# Reshaping a minibinder against a bacterial leucine-rich repeat protein

The target, a bacterial leucine-rich repeat domain-containing protein (possibly a single domain of it): MTAYSDKTNQNDNTNINQDTHVEDWMIEIWDWIDNHNISGSPDSSVPREPEALRQLERLDLGYGKSTSYSYIDNKSVLQSESESTEPLPGAIGHLKNLKYLRLRGFNELPDEIAQLDNLETLVYMNCDFTEFPKVLCQLKNLKSLKILSKSLESFPDELGNLSSLTHFDMRGSKVQELPDSIGNLSKLTSIELYANESLKALPDSIGNLTNLEKLEIRASDLKPCQAL

The starting minibinder, 80 residues long: GSSSKKSTIDVDPEKDSFTVNLHNGLTKKEFNAMMDELKEKFPDKTPEELKEALKQVLEKEAEKGNIDEEELLKLLFGDQ

Backbone model:
């Protein structure tokens, strides 16, 4: 997913200072991207114009994850793997118009991420935390949550605070049980659970989800990782 | 501009091998470029054989959670 800027065709003299005014948080974001191996999709980049950044609605960030595999004699062998450890900067909380955020490889989140009051979709991939971060449970307007993490073992009870959530998608986790509080998410219409090999059962509170239209539990469609 | 890294493939036809370098996942454009390089450097192999070889690399990243499995299946078998 790529960064998205909302271009407006405005010929309005009152906006001259907004078009050229650079705020400290904008510099913090641009410096962070430039100084750390941060990438988005090839079709998108973080805007460098101040107004475009302020109005950004869609952001897809991949943090410094590099892997090399050699394929020889019908076998793939990991050659190298590197990862930057720099956290997502607090300045991200100033992206007030952001509706979509995809994060790949970010293991630490600033408290300011809770300031993303308009965020509707969060896709969080390749993270190391074992409990879903409580700060993300403060995203009161979040409608869609997708988590893809081999390290994830649990959600806090605060998951039930995501009162606008309609779509919950969890993939590849070590989670054994979802919290009872998932039954408080009365707007849920879709739950998708894919390749969560440790998941034993769903909480009885799932029965409280009267708007649920899709409950899908699937094993991986890829072959088991045992043949090298 | 070299600040944006992208995923690449380094092919060694003499050793009948290749190396895939992944940077924060894989786009359709990057996948297609890798397949084009493999087809060029291994004319004796079918596209299906080359795609299977590349799949073995990429499924390891899908198992780690670095690539969404549904996105990977779309790359390997195309969009509907």
């Amino acid at each position: 997913m790529t960064a998205y800027s909302d271009k407006t065709n405005q010929n309005d003299n009152t906006n001259i200072n907004q078009d050229t005014h650079v705020e400290d948080w904008m510099i913090e974001i641009w410096d962070w991207i430039d100084n750390h191996n941060i990438s988005g999709s090839p079709d998108s980049s973080v805007p460098r114009e101040p107004e475009a950044l302020r109005q950004l609605e869609r952001l897809d960030l991949g943090y410094g994850k590099s892997t090399s595999y050699s394929y020889i004699d019908n076998k793939s062998v990991l050659q190298s793997e590197s990862e930057s450890t720099e956290p997502l900067p607090g300045a991200i909380g100033h992206l007030k118009n952001l509706k979509y955020l995809r994060l790949r490889g970010f293991n630490e989140l600033p408290d300011e991420i809770a300031q993303l009051d308009n965020l509707e979709t969060l896709v969080y991939m390749n993270c190391d935390f074992t409990e879903f971060p409580k700060v993300l449970c403060q995203l009161k307007n979040l409608k869609s949550l997708k988590i893809l993490s081999k390290s994830l073992e649990s959600f806090p009870d605060e998951l039930g605070n995501l009162s606008s959530l309609t779509h919950f998608d969890m993939r590849g986790s070590k989670v054994q049980e979802l919290p009872d509080s998932i039954g408080n998410l009365s707007k849920l219409t879709s739950i998708e659970l894919y390749a969560n090999e440790s998941l034993k059962a769903l909480p009885d509170s799932i029965g409280n989800l009267t708007n649920l239209e899709k409950l899908e539990i699937r094993a991986s469609d890829l072959k088991p990782c045992q043949a090298l | 501009g070299s600040s944006s890294k992208k995923s690449t493939i380094d092919v060694d036809p003499e050793k009948d091998s290749f190396t895939v370098n992944l940077h924060n996942g894989l786009t359709k454009k990057e996948f297609n470029a890798m397949m084009d390089e493999l087809k060029e450097k291994f004319p004796d192999k079918t596209p299906e054989e080359l795609k299977e070889a590349l799949k073995q690399v990429l499924e390891k990243e899908a198992e780690k959670g670095n690539i969404d499995e549904e996105e990977l299946l779309k790359l390997l078998f195309g969009d509907q």

The site centred on a target strand running from Ser66 to Ile72. The binder's second strand paired with it, while binder helix 2 lay over target Tyr69 and Tyr71. Nearby, an acidic stretch at binder positions 68–71 faced a basic target patch that included Arg102, Lys146 and Arg171.

All structures here were computed, and every gain or loss is an estimate rather than a measurement. Each design was made from, and compared with, the best one so far, called the reference.

## 1. E59R + E70T

With E59R + E70T, predicted affinity fell below that of the start. Binder Glu70 had formed salt bridges with target Arg171 and Arg218, while Glu59 only grazed target Leu222 and Lys223. The variant could not be placed reliably, but losing negative charge beside basic residues was a plausible cost.

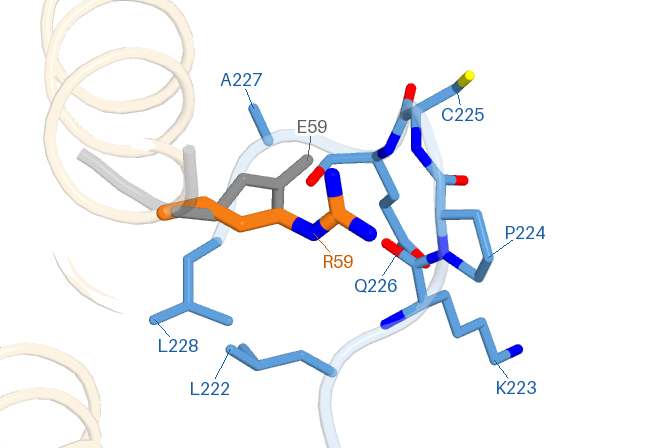
E59R near target Leu222 and Lys223, with the old side chain gray, the new one orange and target residues blue. Each close-up shows one of several predicted models, with close polar atoms joined by dashes; the text counts only contacts that most of the models share.

## 2. N21H + Q56T + E69T

N21H + Q56T + E69T came out behind in the prediction. In the reference, binder Asn21 hydrogen-bonded to target Ser68, Gln56 rested on target Tyr71, and Glu69 met target Tyr194, Ser220 and Leu222. The shorter threonines may have fallen out of reach, though no dependable structure emerged to show this.

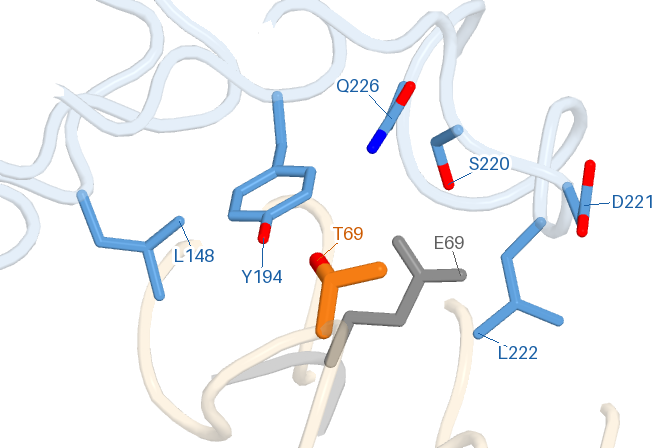
E69T beside target Tyr194, Ser220 and Leu222.

## 3. Q56R + E71Q

Predicted binding was weaker with Q56R + E71Q. Neutral glutamine could not preserve the salt bridge from binder Glu71 to target Arg102, and arginine altered a position lying against target Tyr71. With the binding mode uncertain, either could have been responsible.

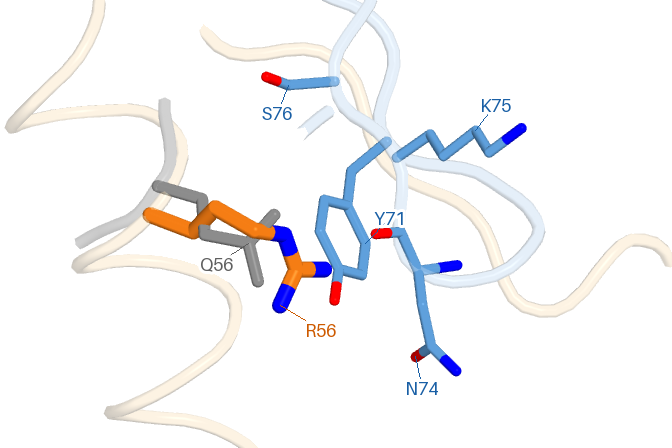
Q56R overlaid on the reference pose, near target Tyr71, Asn74 and Ser76.

## 4. K5Y + D68E + L72T

K5Y + D68E + L72T made the design less likely to bind, by the model. Binder Asp68 had paired with target Lys146 and Arg171, Leu72 had touched target Leu222, and Lys5 had only skimmed target Asn37. No trustworthy complex resulted. A longer acid might have fitted poorly, and threonine offered less hydrophobic surface than leucine.

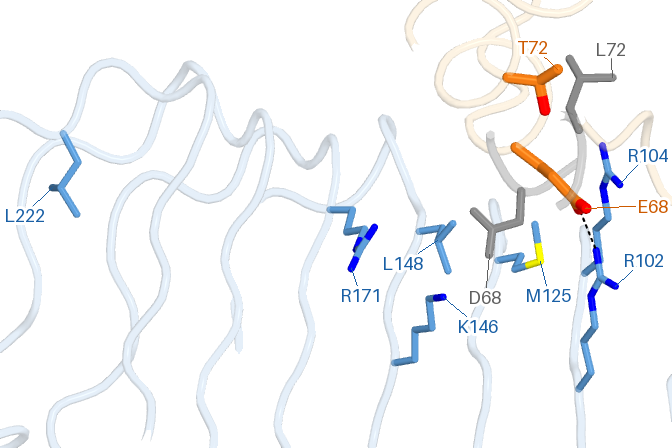
D68E and L72T among target Lys146, Arg171 and Leu222.

## 5. E61F + K64R

E61F + K64R lowered predicted affinity. Binder Glu61 had hydrogen-bonded to target Thr67 and Tyr69, while binder Lys64 bonded to the same tyrosine and paired with target Glu81. Arginine kept the charge, but phenylalanine could not supply glutamate's hydrogen bonds. The variant's placement was too doubtful to show whether anything replaced them.

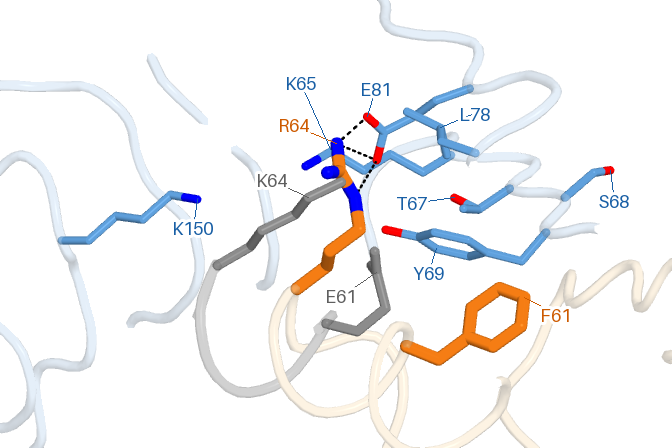
E61F and K64R beside target Thr67, Tyr69 and Glu81.

## 6. N24D + V57A + K64L

The design carrying N24D + V57A + K64L finished behind in the prediction. Binder Asn24 had hydrogen-bonded to target Ser39 and the backbone of target Gly62 and Lys65, and aspartate lacks its donor amide. Alanine also shrank a side chain covering target Tyr69 and Tyr71, while leucine removed the charge facing target Glu81. Without a settled structure, all remained possible causes.

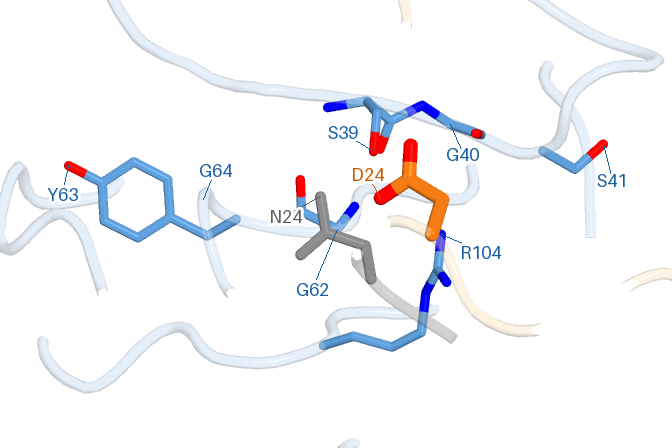
N24D superimposed on the reference pose, among target Ser39, Gly62 and Tyr63.

## 7. H23Y + G25V

With H23Y + G25V, predicted affinity rose. Binder His23 had hydrogen-bonded to target Ser66; Tyr23 instead bonded to the backbone of target Asn37 and lay against that residue and target Gly64. Binder Val25 packed against target Arg104, which glycine had scarcely reached.

Larger side chains on either side of binder Asn24 probably filled spare room, although their contributions could not be separated. This design became the reference.

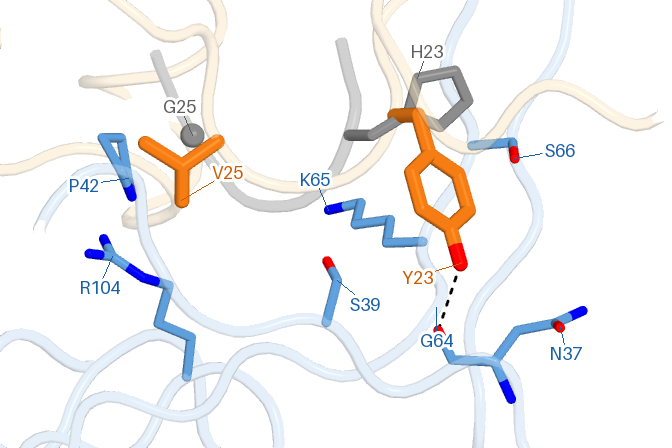
H23Y and G25V with target Asn37, Gly64, Ser66 and Arg104.

## 8. K64E + D68P + E70S

K64E + D68P + E70S gave far weaker predicted binding. Binder Lys64 had paired with target Glu81, and Asp68 with target Arg102 and Lys146; binder Glu70 no longer had a stable partner. No reliable arrangement was found, but reversing the charge at 64 and removing it at 68 were the likeliest costs.

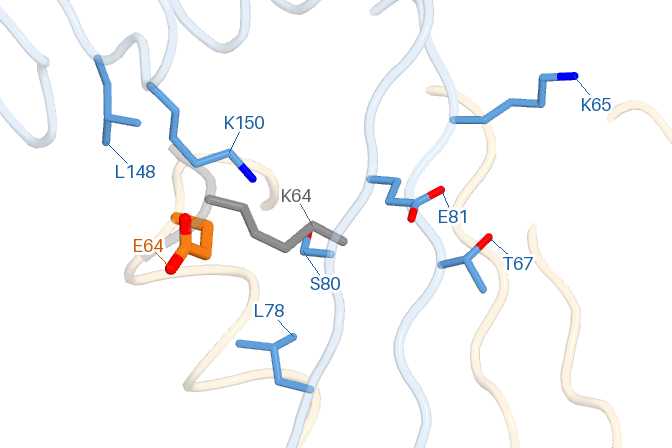
K64E near target Leu78, Glu81 and Lys150.

## 9. S3N + E61F

After S3N + E61F, the binder was much less likely to bind, by the model. Binder Ser3 had made no lasting contact, so suspicion fell on losing the hydrogen bond from binder Glu61 to target Tyr69. The modelled complex was too uncertain to confirm that.

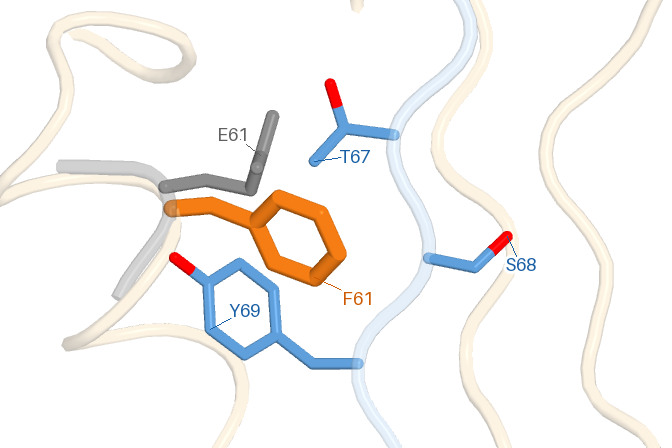
E61F alongside target Thr67, Ser68 and Tyr69.

## 10. K64G + E71Y

Predicted affinity dropped steeply with K64G + E71Y. Each substitution removed a charge used in salt bridges: binder Lys64 with target Glu81, and binder Glu71 with target Arg102 and Arg104. Glycine may also have loosened helix 2, though there was no convincing structure to inspect.

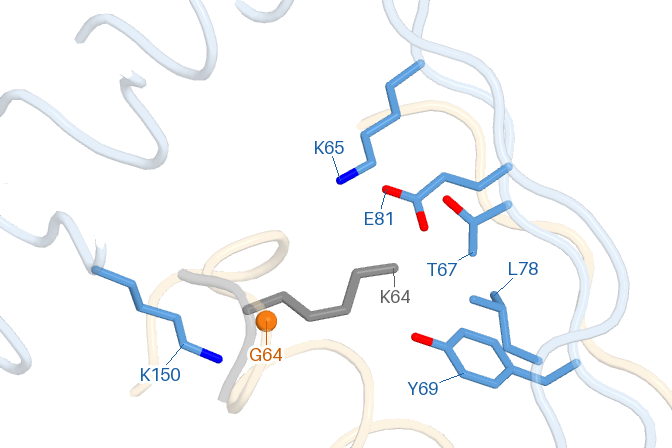
K64G overlaid on the reference pose, near target Tyr69 and Glu81.

## 11. E61F + A62V + K64R

E61F + A62V + K64R came out ahead in the prediction and was carried forward. Binder Phe61 lay against target Thr67 and Tyr69, while Arg64 kept the salt bridge to target Glu81 and leaned on target Tyr69 and Leu78. Packing thus replaced hydrogen bonding around that tyrosine. Binder Val62 made no consistent contact.

The same substitutions at 61 and 64 had lost in design 5. Their value apparently depended on A62V, the inherited H23Y + G25V, or both, in a way the contacts did not explain.

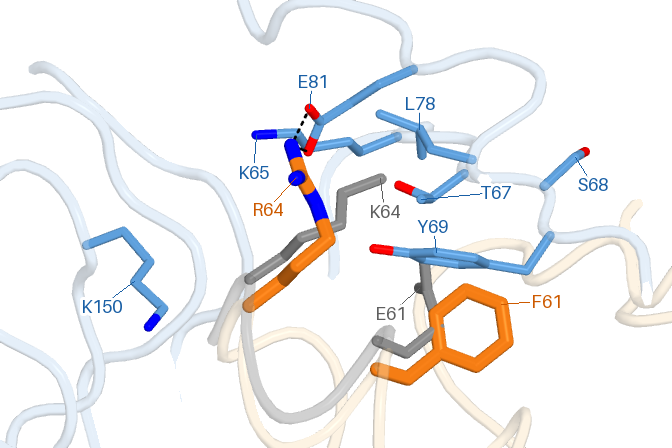
E61F and K64R with target Thr67, Tyr69, Leu78 and Glu81.

## 12. N21G + A53L + Q56R

N21G + A53L + Q56R landed far behind in the prediction. Glycine gave up the hydrogen bond from binder Asn21 to target Ser68. Binder Leu53 and Arg56 still met target Tyr71, and the arginine even hydrogen-bonded to it. A more flexible strand, or crowding around the tyrosine, may have outweighed that addition.

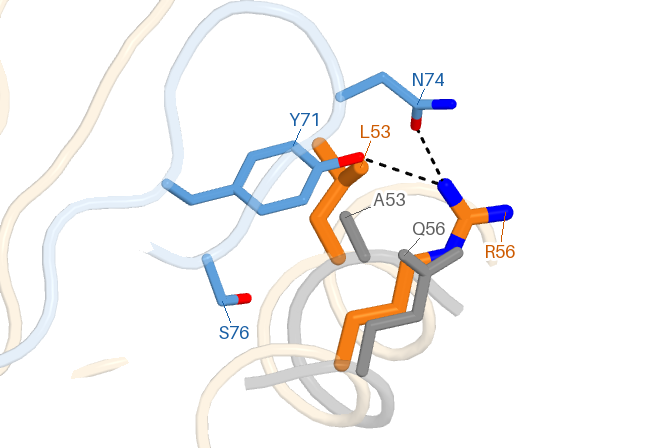
A53L and Q56R near target Tyr71, Asn74 and Ser76.

## 13. S3N + D16K

Predicted binding was stronger with S3N + D16K, and both joined the reference. Binder position 3 still had no regular partner, and Lys16, like the aspartate before it, merely brushed target Tyr71. Binder Phe61 gained contact with target Ser68, but the substituted residues' own contacts offered no explanation.

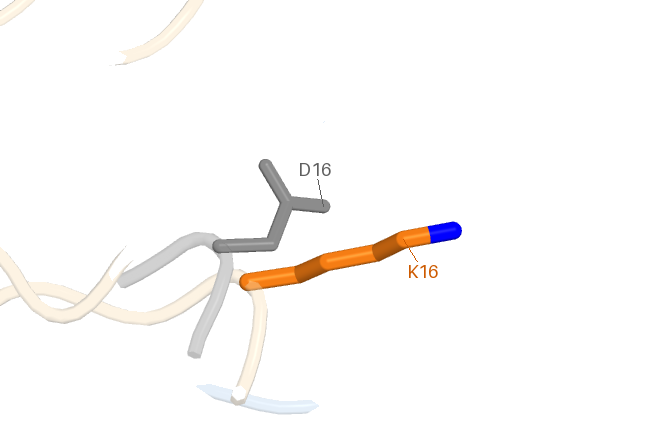
D16K, with no target residue near enough to be drawn.

## 14. T19Y + V20H

T19Y + V20H left the design far less likely to bind, by the model. Both positions sat in the paired strand, where binder Thr19 had hydrogen-bonded to target Ser70 and Val20 had joined target Tyr69 backbone to backbone. Threonine and valine are β-branched and favor strands, so replacing them may have disturbed the pairing. The variant's position remained unresolved.

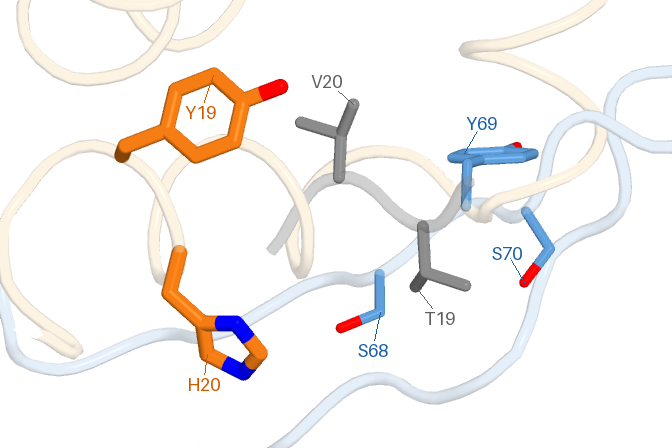
T19Y and V20H superimposed on the reference pose, beside target Ser68, Tyr69 and Ser70.

## 15. L22Y + I67M + K74E

L22Y + I67M + K74E raised predicted affinity, giving a new reference. Binder Tyr22 kept the backbone bond to target Thr67, Met67 stayed at the fringe of target Met125 and Leu148, and Glu74 had no persistent contact. Binder Tyr23, however, gained a hydrogen bond to the backbone of target Gly64 and packing against target Ser66. The benefit may therefore have been indirect, and no single substitution could be credited.

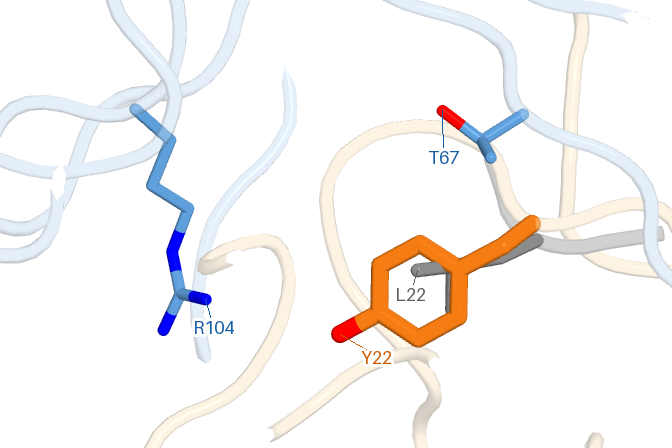
L22Y near target Thr67 and Arg104.

## 16. N24S + V25I + F61L

With N24S + V25I + F61L, predicted binding became much weaker. Binder Asn24 had hydrogen-bonded to target Ser39 and along the target backbone from Gly62 to Lys65; serine retained only the links to target Tyr63 and Arg104. Binder Ile25 matched valine's contacts, while Leu61 lost touch with target Ser68. The depleted network at position 24 seemed the main cost.

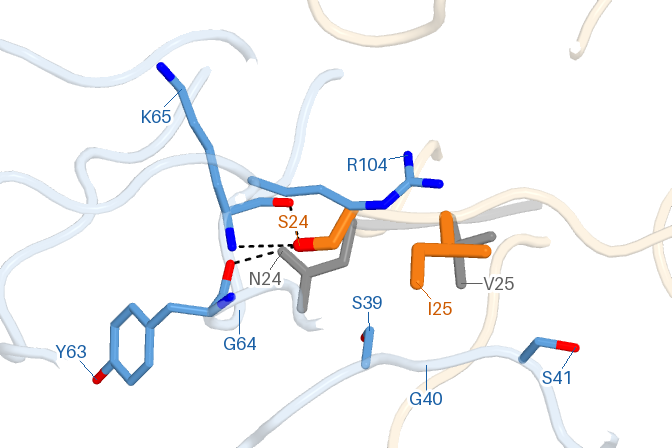
N24S and V25I among target Ser39, Gly40, Tyr63 and Arg104.

## 17. A53Y + V62D

A53Y + V62D sent predicted affinity sharply down. Binder Ala53 had sat against target Tyr71, and Val62 by now rested on target Leu222. No credible complex emerged, but tyrosine may have been too bulky, and aspartate would be a poor partner for a hydrophobic leucine.

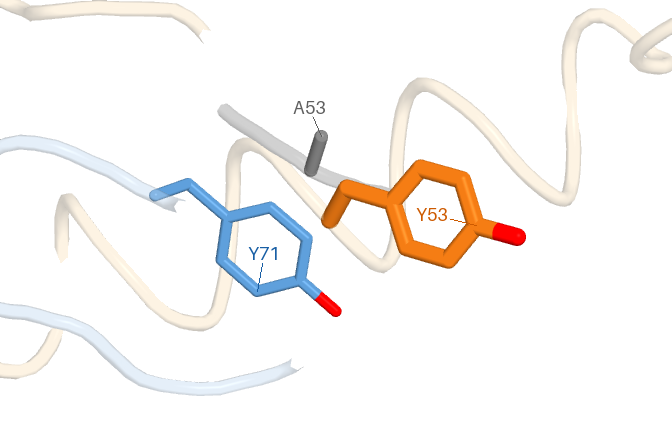
A53Y beside target Tyr71.

## 18. F18M + E59D

The prediction put F18M + E59D far behind. Binder Met18 preserved the backbone bond and packing with target Tyr71, and Asp59 still touched target Leu222, so local contacts did not account for the drop. Farther away, binder Tyr23 and Asn24 lost hydrogen bonds to the backbone of target Gly64 and Tyr63, respectively, perhaps reflecting a shift of the strand.

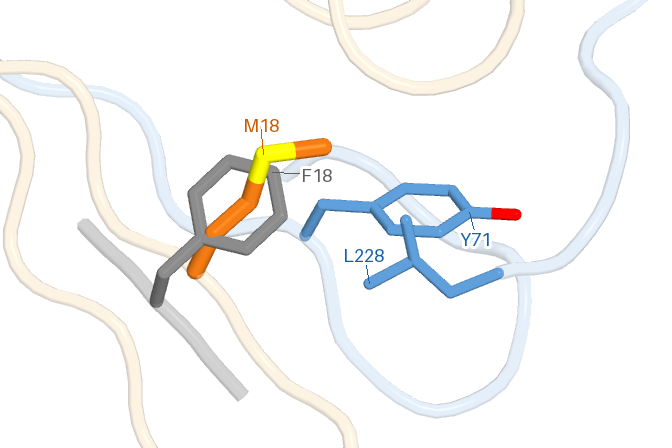
F18M with target Tyr71 and Leu228.

## The final design and what the target wants

Design 15 was the best overall, with far stronger predicted binding than the start. It carried S3N + D16K + L22Y + H23Y + G25V + E61F + A62V + K64R + I67M + K74E.

Its sequence: GSNSKKSTIDVDPEKKSFTVNYYNVLTKKEFNAMMDELKEKFPDKTPEELKEALKQVLEKFVERGNMDEEELLELLFGDQ

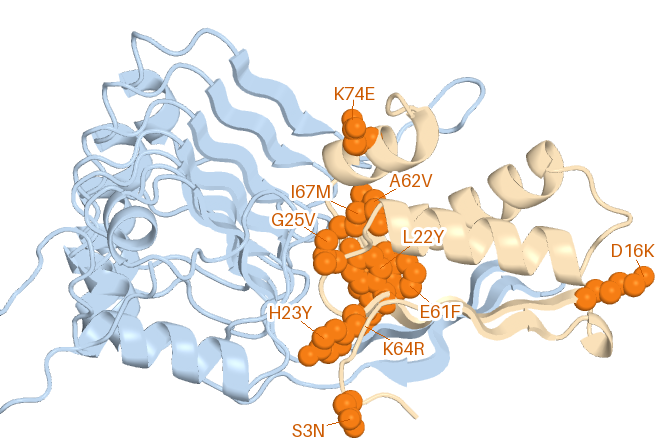
The whole final complex, with the target pale blue, the binder pale orange and side chains that differ from the start as orange spheres.

The predictions favored a binder strand paired with target Thr67 to Tyr71, keeping aromatic Phe18, β-branched Thr19 and Val20, and polar Asn21. At its end, they favored the binder's Asn24 amide reaching into the target backbone at Gly62 to Lys65, flanked by tyrosine at 23 and valine at 25.

On binder helix 2, the preferred arrangement put small Ala53, with Gln56 and Val57, against target Tyr71, and a positive charge at 64 opposite target Glu81. Binder Phe61 and Arg64 covered target Tyr69, but came out ahead only in the company of Val62, Tyr23 and Val25. Acids at binder positions 68, 69 and 71 complemented target Arg102, Arg104, Lys146 and Arg171.

Designs fared worse in the predictions when they replaced binder Asn24, altered strand positions 18–21, enlarged Ala53, removed the positive charge at 64 or thinned the acidic stretch. Because substitutions always came in groups, these preferences are best read as applying to combinations, with each residue's role an inference.